A tryptophan sits in a loop near the end of our target, a VRR-NUC domain-containing protein from an unclassified Bosea. Beside it runs a helix with small, greasy side chains flanked by charged ones, and together they form the site for an 89-residue minibinder. All structures and outcomes here are computed rather than measured, so real binding may differ.

Target: MGRVSLARTNSKSTSAAPLKEWHLQAAQVKALRRARQAGWPIRVEGDMNAGRRTLRETGIASATGLNAGAADVRVFLPAGRLLMVENKRVVDGKSGRLSKEQKEAHAEFAELGHDLIVIEADTPESAAEQILAAVSLRLGLAVPDWRAPGLDNPN

Starting binder: NREEAQLELLKEAMREFARSEGLSSDEIRRARSAEELAEAMVRVFRREGVVLNEKLAIAVYRALNSYKGVSSRKQTEVYNLFVKKMQEQ

In silico complex, binder last:
């Protein structure tokens, strides 16, 4: 399919293992935490909906309000705003599909006027870049140099 | 030098992106600095009636970050310049 790609390097700086959806989420959370460290006025919370659960754990999660189709990442913004993010892997140019539960939840969020986006990515780096661009526009703030090594070291 | 080499990679990244969208890349080729590159990108998109929105911002930032031979600081600098200039009118 005709995605015109900028020449991607064949660098093996990341694992060659098959991409998993949680890799996208982890990269996003890391990037957003670094952007927060750099001064973005945000709070980031991730959701582990894809984790395995026993029948007891599933029952407790359901009873305490865990909904199928909950977004992967929640970004709390100034003025009481919230951005919800759902991730889908892109493998061989094809994006994963939203489940029925996800489609229903997204429709309910949209009807209520809530801000939810779907990020489709084929690498963890792309997922992080996309969420940073999305949040930057909502904040009206520049994207910081979030890859700088000093952000993880409080010296 | 390294600064010139990085700029050329960023220009190539943006020329390929423009081509994928069916846009002319001639102005991008002539840029001689990060500032000029951002300005050229603004002219290319505005001439075609392209409005800065989330999808464009995402696509541009991904494109700028696609080359490993460019520091993340430089990639982000050009992106921020582009967004700032797109918002100025």
């Amino acid at each position: 399919m005709g995605r015109v790609s900028l020449a991607r390097t064949n660098s093996k700086s990341t694992s060659a293992a098959p991409l998993k959806e949680w890799h996208l989420q982890a990269a996003q959370v890391k990037a957003l935490r670094r952007a927060r460290q750099a001064g973005w006025p945000i709070r980031v919370e991730g959701d582990m909906n894809a984790g395995r659960r026993t029948l007891r754990e599933t029952g407790i999660a359901s009873a305490t309000g865990l909904n199928a189709g909950a977004a992967d990442v929640r970004v709390f913004l100034p003025a009481g705003r919230l951005l919800m993010v759902e991730n889908k892997r892109v493998v061989d140019g094809k994006s994963g599909r939203l489940s029925k539960e996800q489609k229903e939840a997204h429709a309910e969020f949209a009807e209520l006027g809530h801000d939810l986006i779907v990020i489709e990515a084929d690498t963890p780096e792309s997922a992080a870049e996309q969420i940073l661009a999305a949040v930057s526009l909502r904040l009206g703030l520049a994207v910081p140099d979030w890859r700088a090594p000093g952000l993880d070291n409080p010296n | 030098n390294r600064e010139e080499a990085q700029l050329e990679l960023l220009k190539e990244a943006m020329r390929e992106f423009a081509r994928s969208e069916g846009l002319s890349s001639d102005e991008i080729r002539r840029a001689r600095s990060a500032e000029e590159l951002a300005e050229a990108m603004v002219r290319v998109f505005r001439r075609e009636g392209v409005v800065l929105n989330e999808k464009l911002a995402i696509a541009v930032y991904r494109a700028l970050n696609s080359y490993k031979g460019v520091s993340s600081r430089k990639q982000t600098e050009v992106y921020n310049l582009f967004v700032k200039k797109m918002q100025e009118q």

The binder's fourth helix lays E54, A57, I58, Y61, R62 and N65 along the target helix spanning S126 to R138, and Y61 hydrogen bonds to that tryptophan, W146. Its fifth helix meets the target's loop, A142 to R147, through S72, R73, T76, Y79 and N80. Each round makes substitutions in the best binder so far, called the parent.

Q: In round 1, is predicted binding diminished by A to E at position 57 and A to D at position 63?

A: Yes, sharply. The parent's A57 rests against the target's L137, while A63 has no stable partner. The variant cannot be placed reliably on the target. Pushing a charge against leucine is a plausible cause, though either substitution could be responsible.

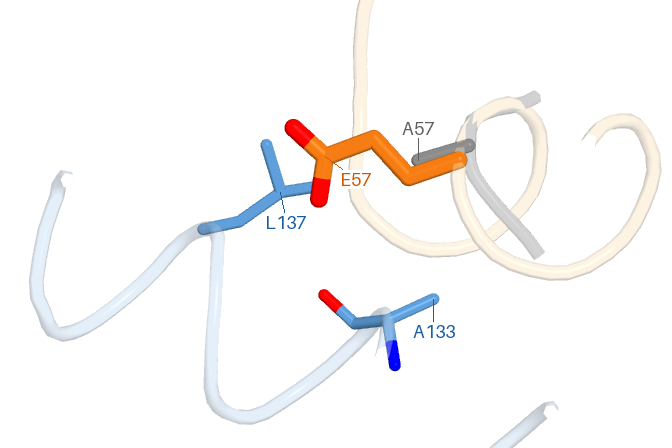
A to E at position 57, overlaid on the parent's pose, with the old side chain gray, the new one orange and target residues A133 and L137 blue. In every panel, a dashed line is a polar contact in that particular model; the text goes by what most predictions agree on, which may be fewer bonds.

Q: Is round 2, with S to E at position 20 and R to V at position 62, predicted to bind more strongly?

A: Yes, and it becomes the parent. R62 hydrogen bonds to the target's S126 and leans on Q130, whereas valine meets T9 instead. Position 20, in the first helix, loses a faint brush with the target's V4, and the binder's R73 gains a salt bridge to D145. Both substitutions make the binder more negative, which may suit an arginine-rich site.

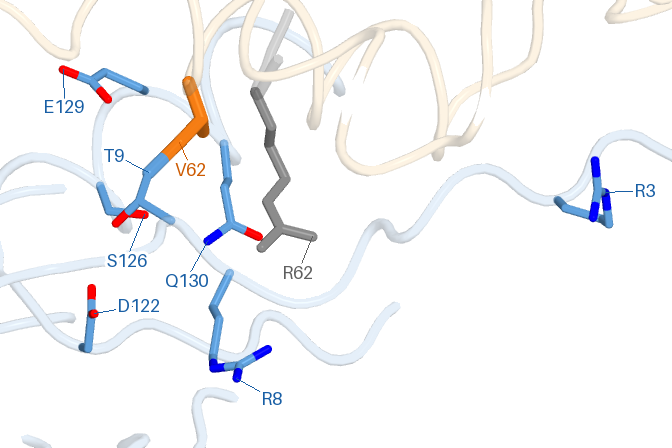
R to V at position 62, with target residues including T9, S126, E129 and Q130.

Q: With Q to E at position 6 in round 3, would the binder be expected to hold on more firmly?

A: Yes, more firmly, and E6 is carried forward. Neither side chain makes lasting contact from this first-helix position, and the salt bridge from R73 to the target's D145 disappears. The contacts don't explain the gain, though longer-range charge attraction might.

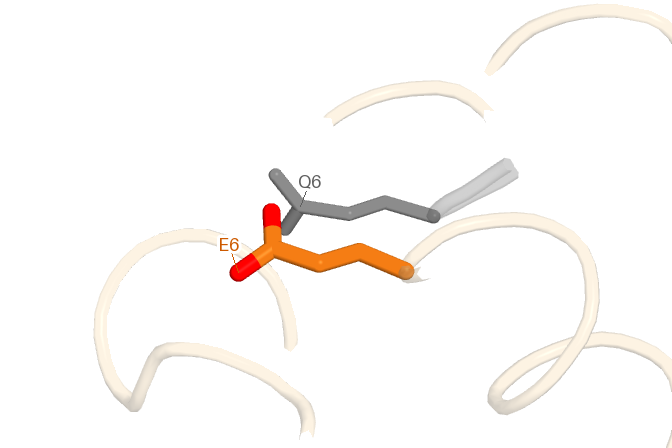
Q to E at position 6, with no target residue near enough to draw.

Q: In round 4, do Y to F at position 79 and Q to L at position 87 diminish modelled binding?

A: No, it is about level, and the parent stays. Without the hydroxyl, ring 79 keeps the target's V143 and also reaches A133, while the binder's Y61 lets go of V143, perhaps an even trade. Position 87, further along the fifth helix, stays out of the interface.

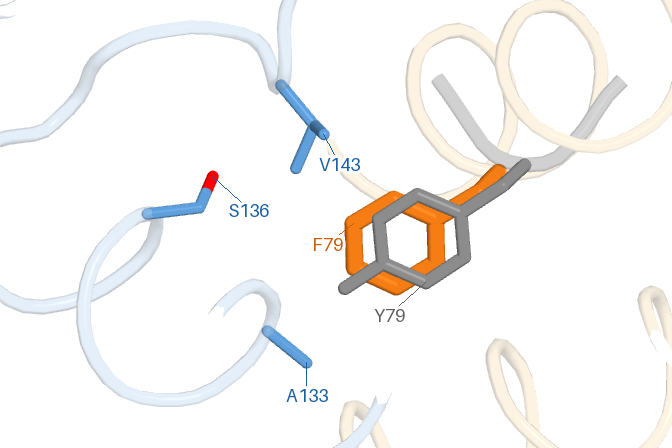
Y to F at position 79, with target residues A133, S136 and V143.

Q: Does round 5, pairing Q to S at position 75 with Y to F at position 79, strengthen predicted binding?

A: No, it appears comparable, so neither is kept. F79 again adds the target's A133 as Y61 gives up V143. Serine loses glutamine's glancing touch on the target's R147, the binder's N65 loses its hydrogen bond to that arginine, and V62 moves from T9 to Q130.

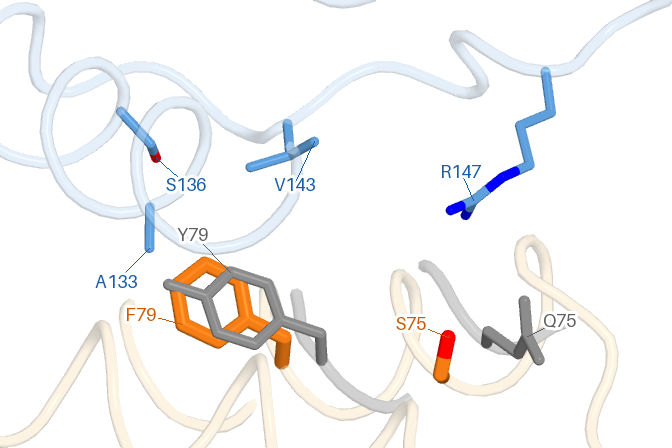
Y to F at position 79 and Q to S at position 75, with target residues A133, S136, V143 and R147.

Q: Would K to L at position 74, in round 6, give a firmer modelled hold?

A: No, a far looser one. Neither residue engages the target from this fifth-helix position, yet the binder shifts. E54 gains the target's L137 and I58 gains A133 and A134, but V62 leaves T9, S72 loses a hydrogen bond to R147, and R73 leaves D145. Leucine may disturb how the fifth helix meets the target's loop.

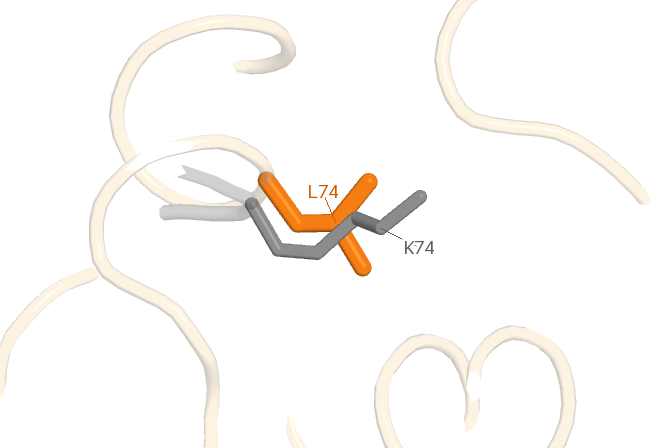
K to L at position 74, with no target residue within drawing range.

Q: In round 7, is predicted binding diminished by Q to S at position 75 alone?

A: No, it is much the same, and the parent stands. The light touch on the target's R147 goes, as do N65's hydrogen bond to it and V62's contact with T9. Those contacts seem dispensable here.

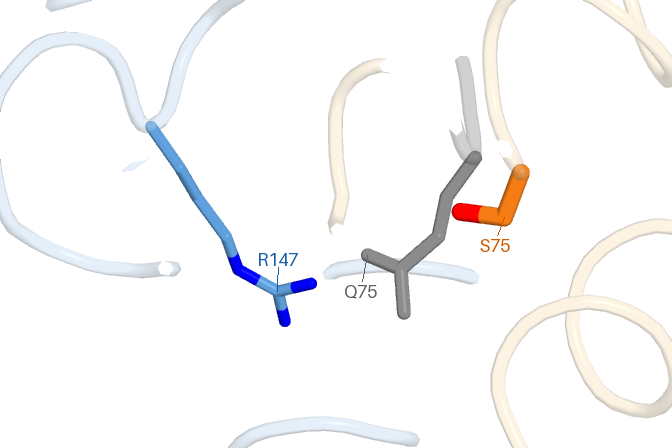
Q to S at position 75, with target residue R147.

Q: Is round 8, with R to M at position 47 and Y to M at position 79, predicted to bind more strongly?

A: No, far more weakly, with no trustworthy arrangement of the complex. The parent's R47, in the third helix, has no regular target partner, while Y79 lies against the target's V143. Flexible methionine may be a poor stand-in for a flat ring, but the two substitutions cannot be separated.

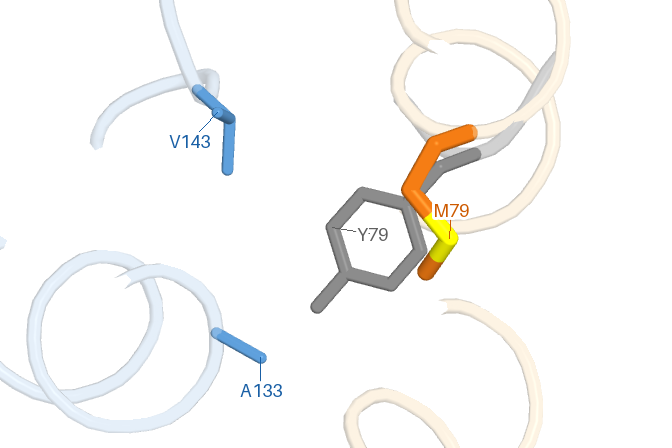
Y to M at position 79, overlaid on the parent's pose, with target residues A133 and V143.

Q: Given G to R at position 49 and L to P at position 56 in round 9, would the computed grip be firmer?

A: No, much less firm. Neither position holds the target before or after, but the binder moves and V62 loses the target's T9. Proline lacks the backbone hydrogen a helix needs, so it may distort the fourth helix. Replacing a loop glycine could add strain too.

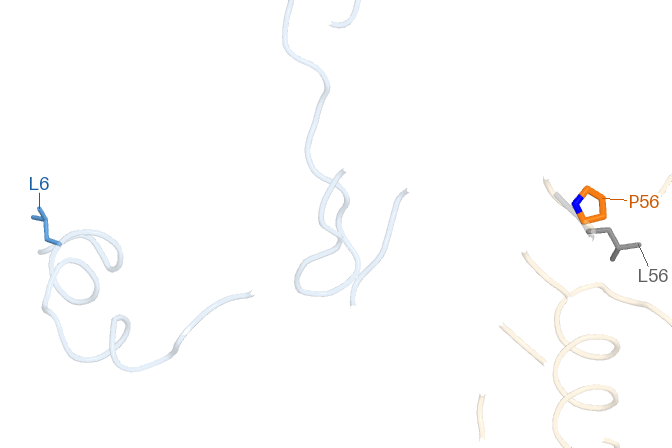
L to P at position 56, with target residue L6.

Q: In round 10, is expected binding diminished by G to A at position 69 and Y to F at position 79?

A: No, it is enhanced, and this is the new parent. F79 adds the target's A133 to V143, E54 gains L137, and I58 gains A133 and A134, while Y61 releases V143 and V62 releases T9. Position 69 makes no lasting contact, but alanine may stiffen the loop between the two binding helices. F79 brings no gain in its earlier pairings, which hints at A69 or the combination.

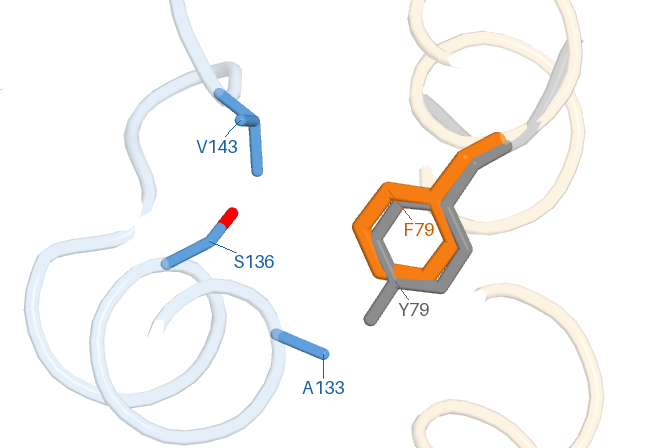
Y to F at position 79, with the old binder overlaid on the new pose beside target residues A133, S136 and V143.

Q: Is round 11, with R to K at position 15 and Y to K at position 61, predicted to bind more strongly?

A: No, far more weakly, and no convincing complex emerges. The parent's R15 lies outside the interface, but Y61 presses on the target's E129 and A133 and hydrogen bonds to W146. Lysine cannot reproduce that broad ring with its polar tip, making position 61 the likelier culprit.

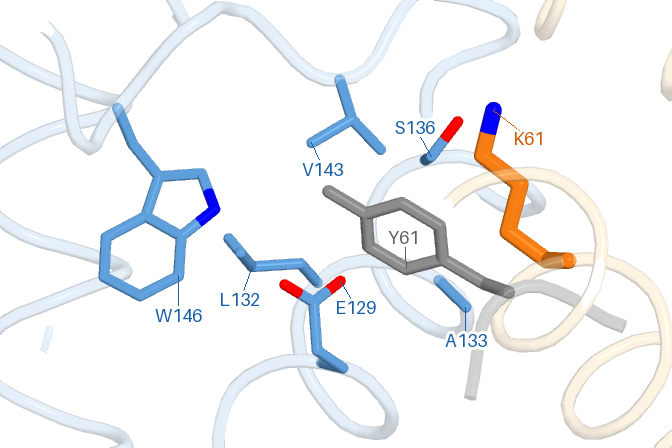
Y to K at position 61, with target residues including E129, A133 and W146.

Q: Would E to D at both positions 12 and 16, in round 12, tighten the predicted hold?

A: No, it is about as firm, and the parent remains. Both first-helix side chains shorten but keep their charge. Neither glutamate has a regular target partner, and D16 only grazes the target's R8.

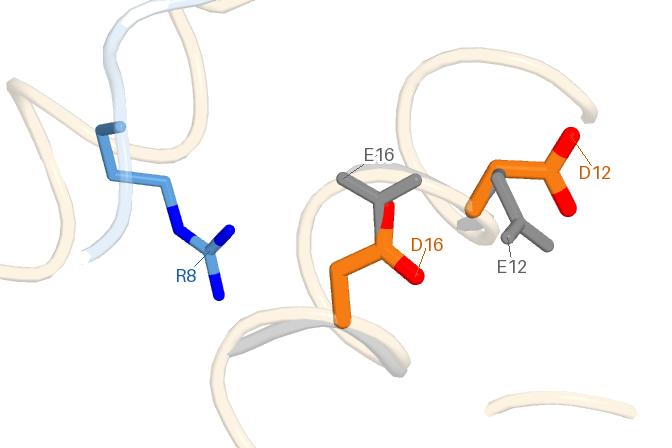
E to D at positions 12 and 16, with the old binder overlaid on the new pose beside target residue R8.

Q: In round 13, does V to T at position 62 diminish modelled binding?

A: Yes, greatly. In this parent V62 sits against the target's Q130, which threonine hardly reaches. E54 loses L137, which the binder's L52 picks up, and I58 loses A133 and A134. Threonine has nearly valine's shape but swaps a methyl for a hydroxyl, so a nonpolar surface here probably helps seat the helix.

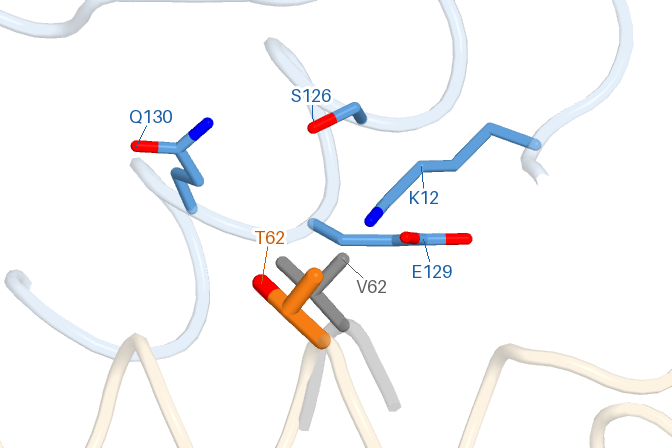
V to T at position 62, with target residues K12, S126, E129 and Q130.

Q: Does round 14, with F to V at position 79 and N to M at position 80, strengthen predicted binding?

A: No, it appears far weaker, and the binder finds no dependable placement. In the parent, F79 covers the target's A133 and V143, while N80 touches A142 and V143 and hydrogen bonds to the V143 backbone. Valine has less reach and methionine cannot replace that bond, so both may contribute.

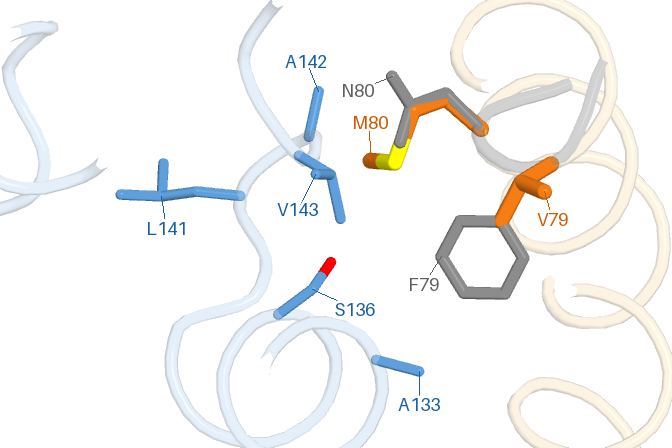
F to V at position 79 and N to M at position 80, overlaid on the parent's pose, with target residues including A133, A142 and V143.

Q: With Y to K at position 67 and A to G at position 69 in round 15, would the binder be expected to hold on more firmly?

A: No, far less firmly. Neither loop position contacts the target consistently, yet L52 again replaces E54 on the target's L137, and I58 loses A133 and A134. This fits a loop that supports the interface indirectly, though the loss of Y67 could matter as much as the returning glycine.

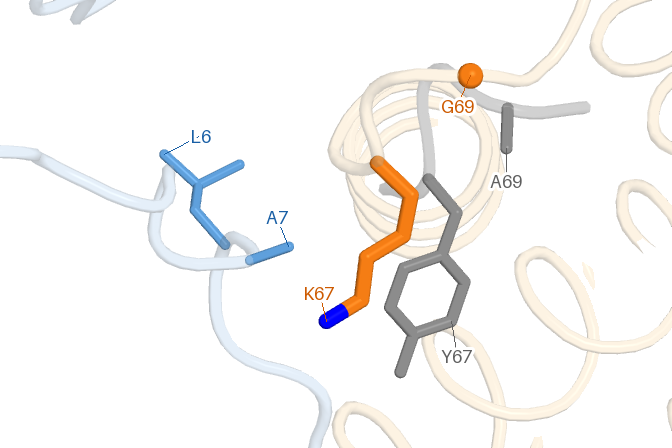
Y to K at position 67 and A to G at position 69, with target residues L6 and A7.

Q: In round 16, is predicted binding diminished by E to R at position 12 and R to Q at position 73?

A: No, it is essentially unchanged, and the parent is kept. Glutamine rests on the target's D145 just as arginine does, suggesting that position 73 needs no positive charge. Position 12 stays clear of the target.

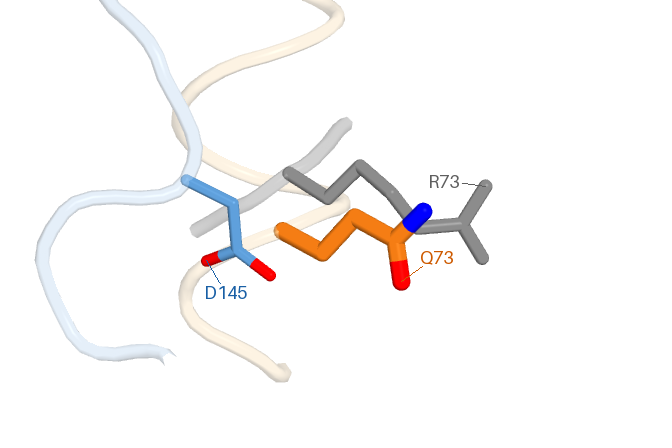
R to Q at position 73, with target residue D145.

Q: Is round 17, with E to K at position 12 and Q to V at position 75, predicted to bind more strongly?

A: No, far more weakly. Position 12 still has no partner, and valine loses the faint touch on the target's R147. The binder's E16 gains a salt bridge to the target's own K12, E21 meets V4 and L52 meets L137, but E54 loses L137 and I58 loses A133 and A134. Since arginine at 12 and serine at 75 are tolerated, neither charge reversal nor the lost touch explains this well. Branched valine may sit poorly in the fifth helix.

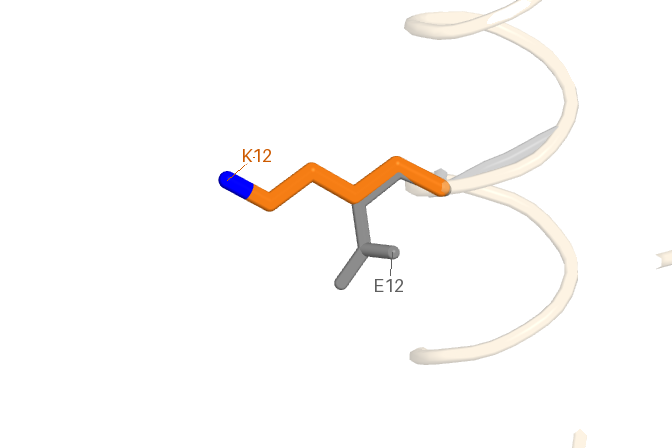
E to K at position 12, with the old binder overlaid on the new pose and no target residue near enough to draw.

The best design is the one from round 10, predicted to bind far better than the start and with a confidently modelled interface. It carries Q to E at position 6, S to E at position 20, R to V at position 62, G to A at position 69 and Y to F at position 79.

Final binder: NREEAELELLKEAMREFAREEGLSSDEIRRARSAEELAEAMVRVFRREGVVLNEKLAIAVYVALNSYKAVSSRKQTEVFNLFVKKMQEQ

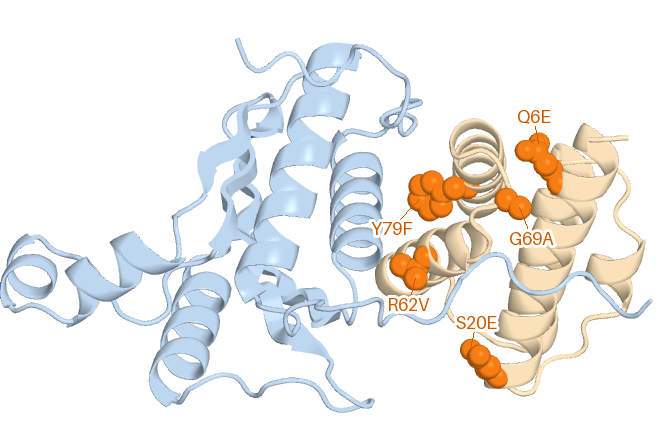
The whole final complex, with the target pale blue, the binder pale orange and side chains that differ from the start as orange spheres.

So what does this target want? The predictions favor nonpolar cover for its A133, A134, L137 and V143, edged with polar contacts. On the binder's fourth helix, that means a small A57, a greasy I58, a tyrosine at 61 reaching W146, and valine over threonine at 62, with E54 pairing with R138. On the fifth, it means an aromatic ring at 79 and an asparagine at 80 that bonds to the target's backbone.

Away from the interface, the predictions favor glutamate at 6 and, less certainly because they arrive with partners, glutamate at 20 and alanine at 69. They disfavor leucine at 74. Paired substitutions also suggest avoiding charge at 57 or 61, proline in the fourth helix, valine at 75 and loss of the ring at 79. Even residues that never touch this target can change how the modelled helices sit on it.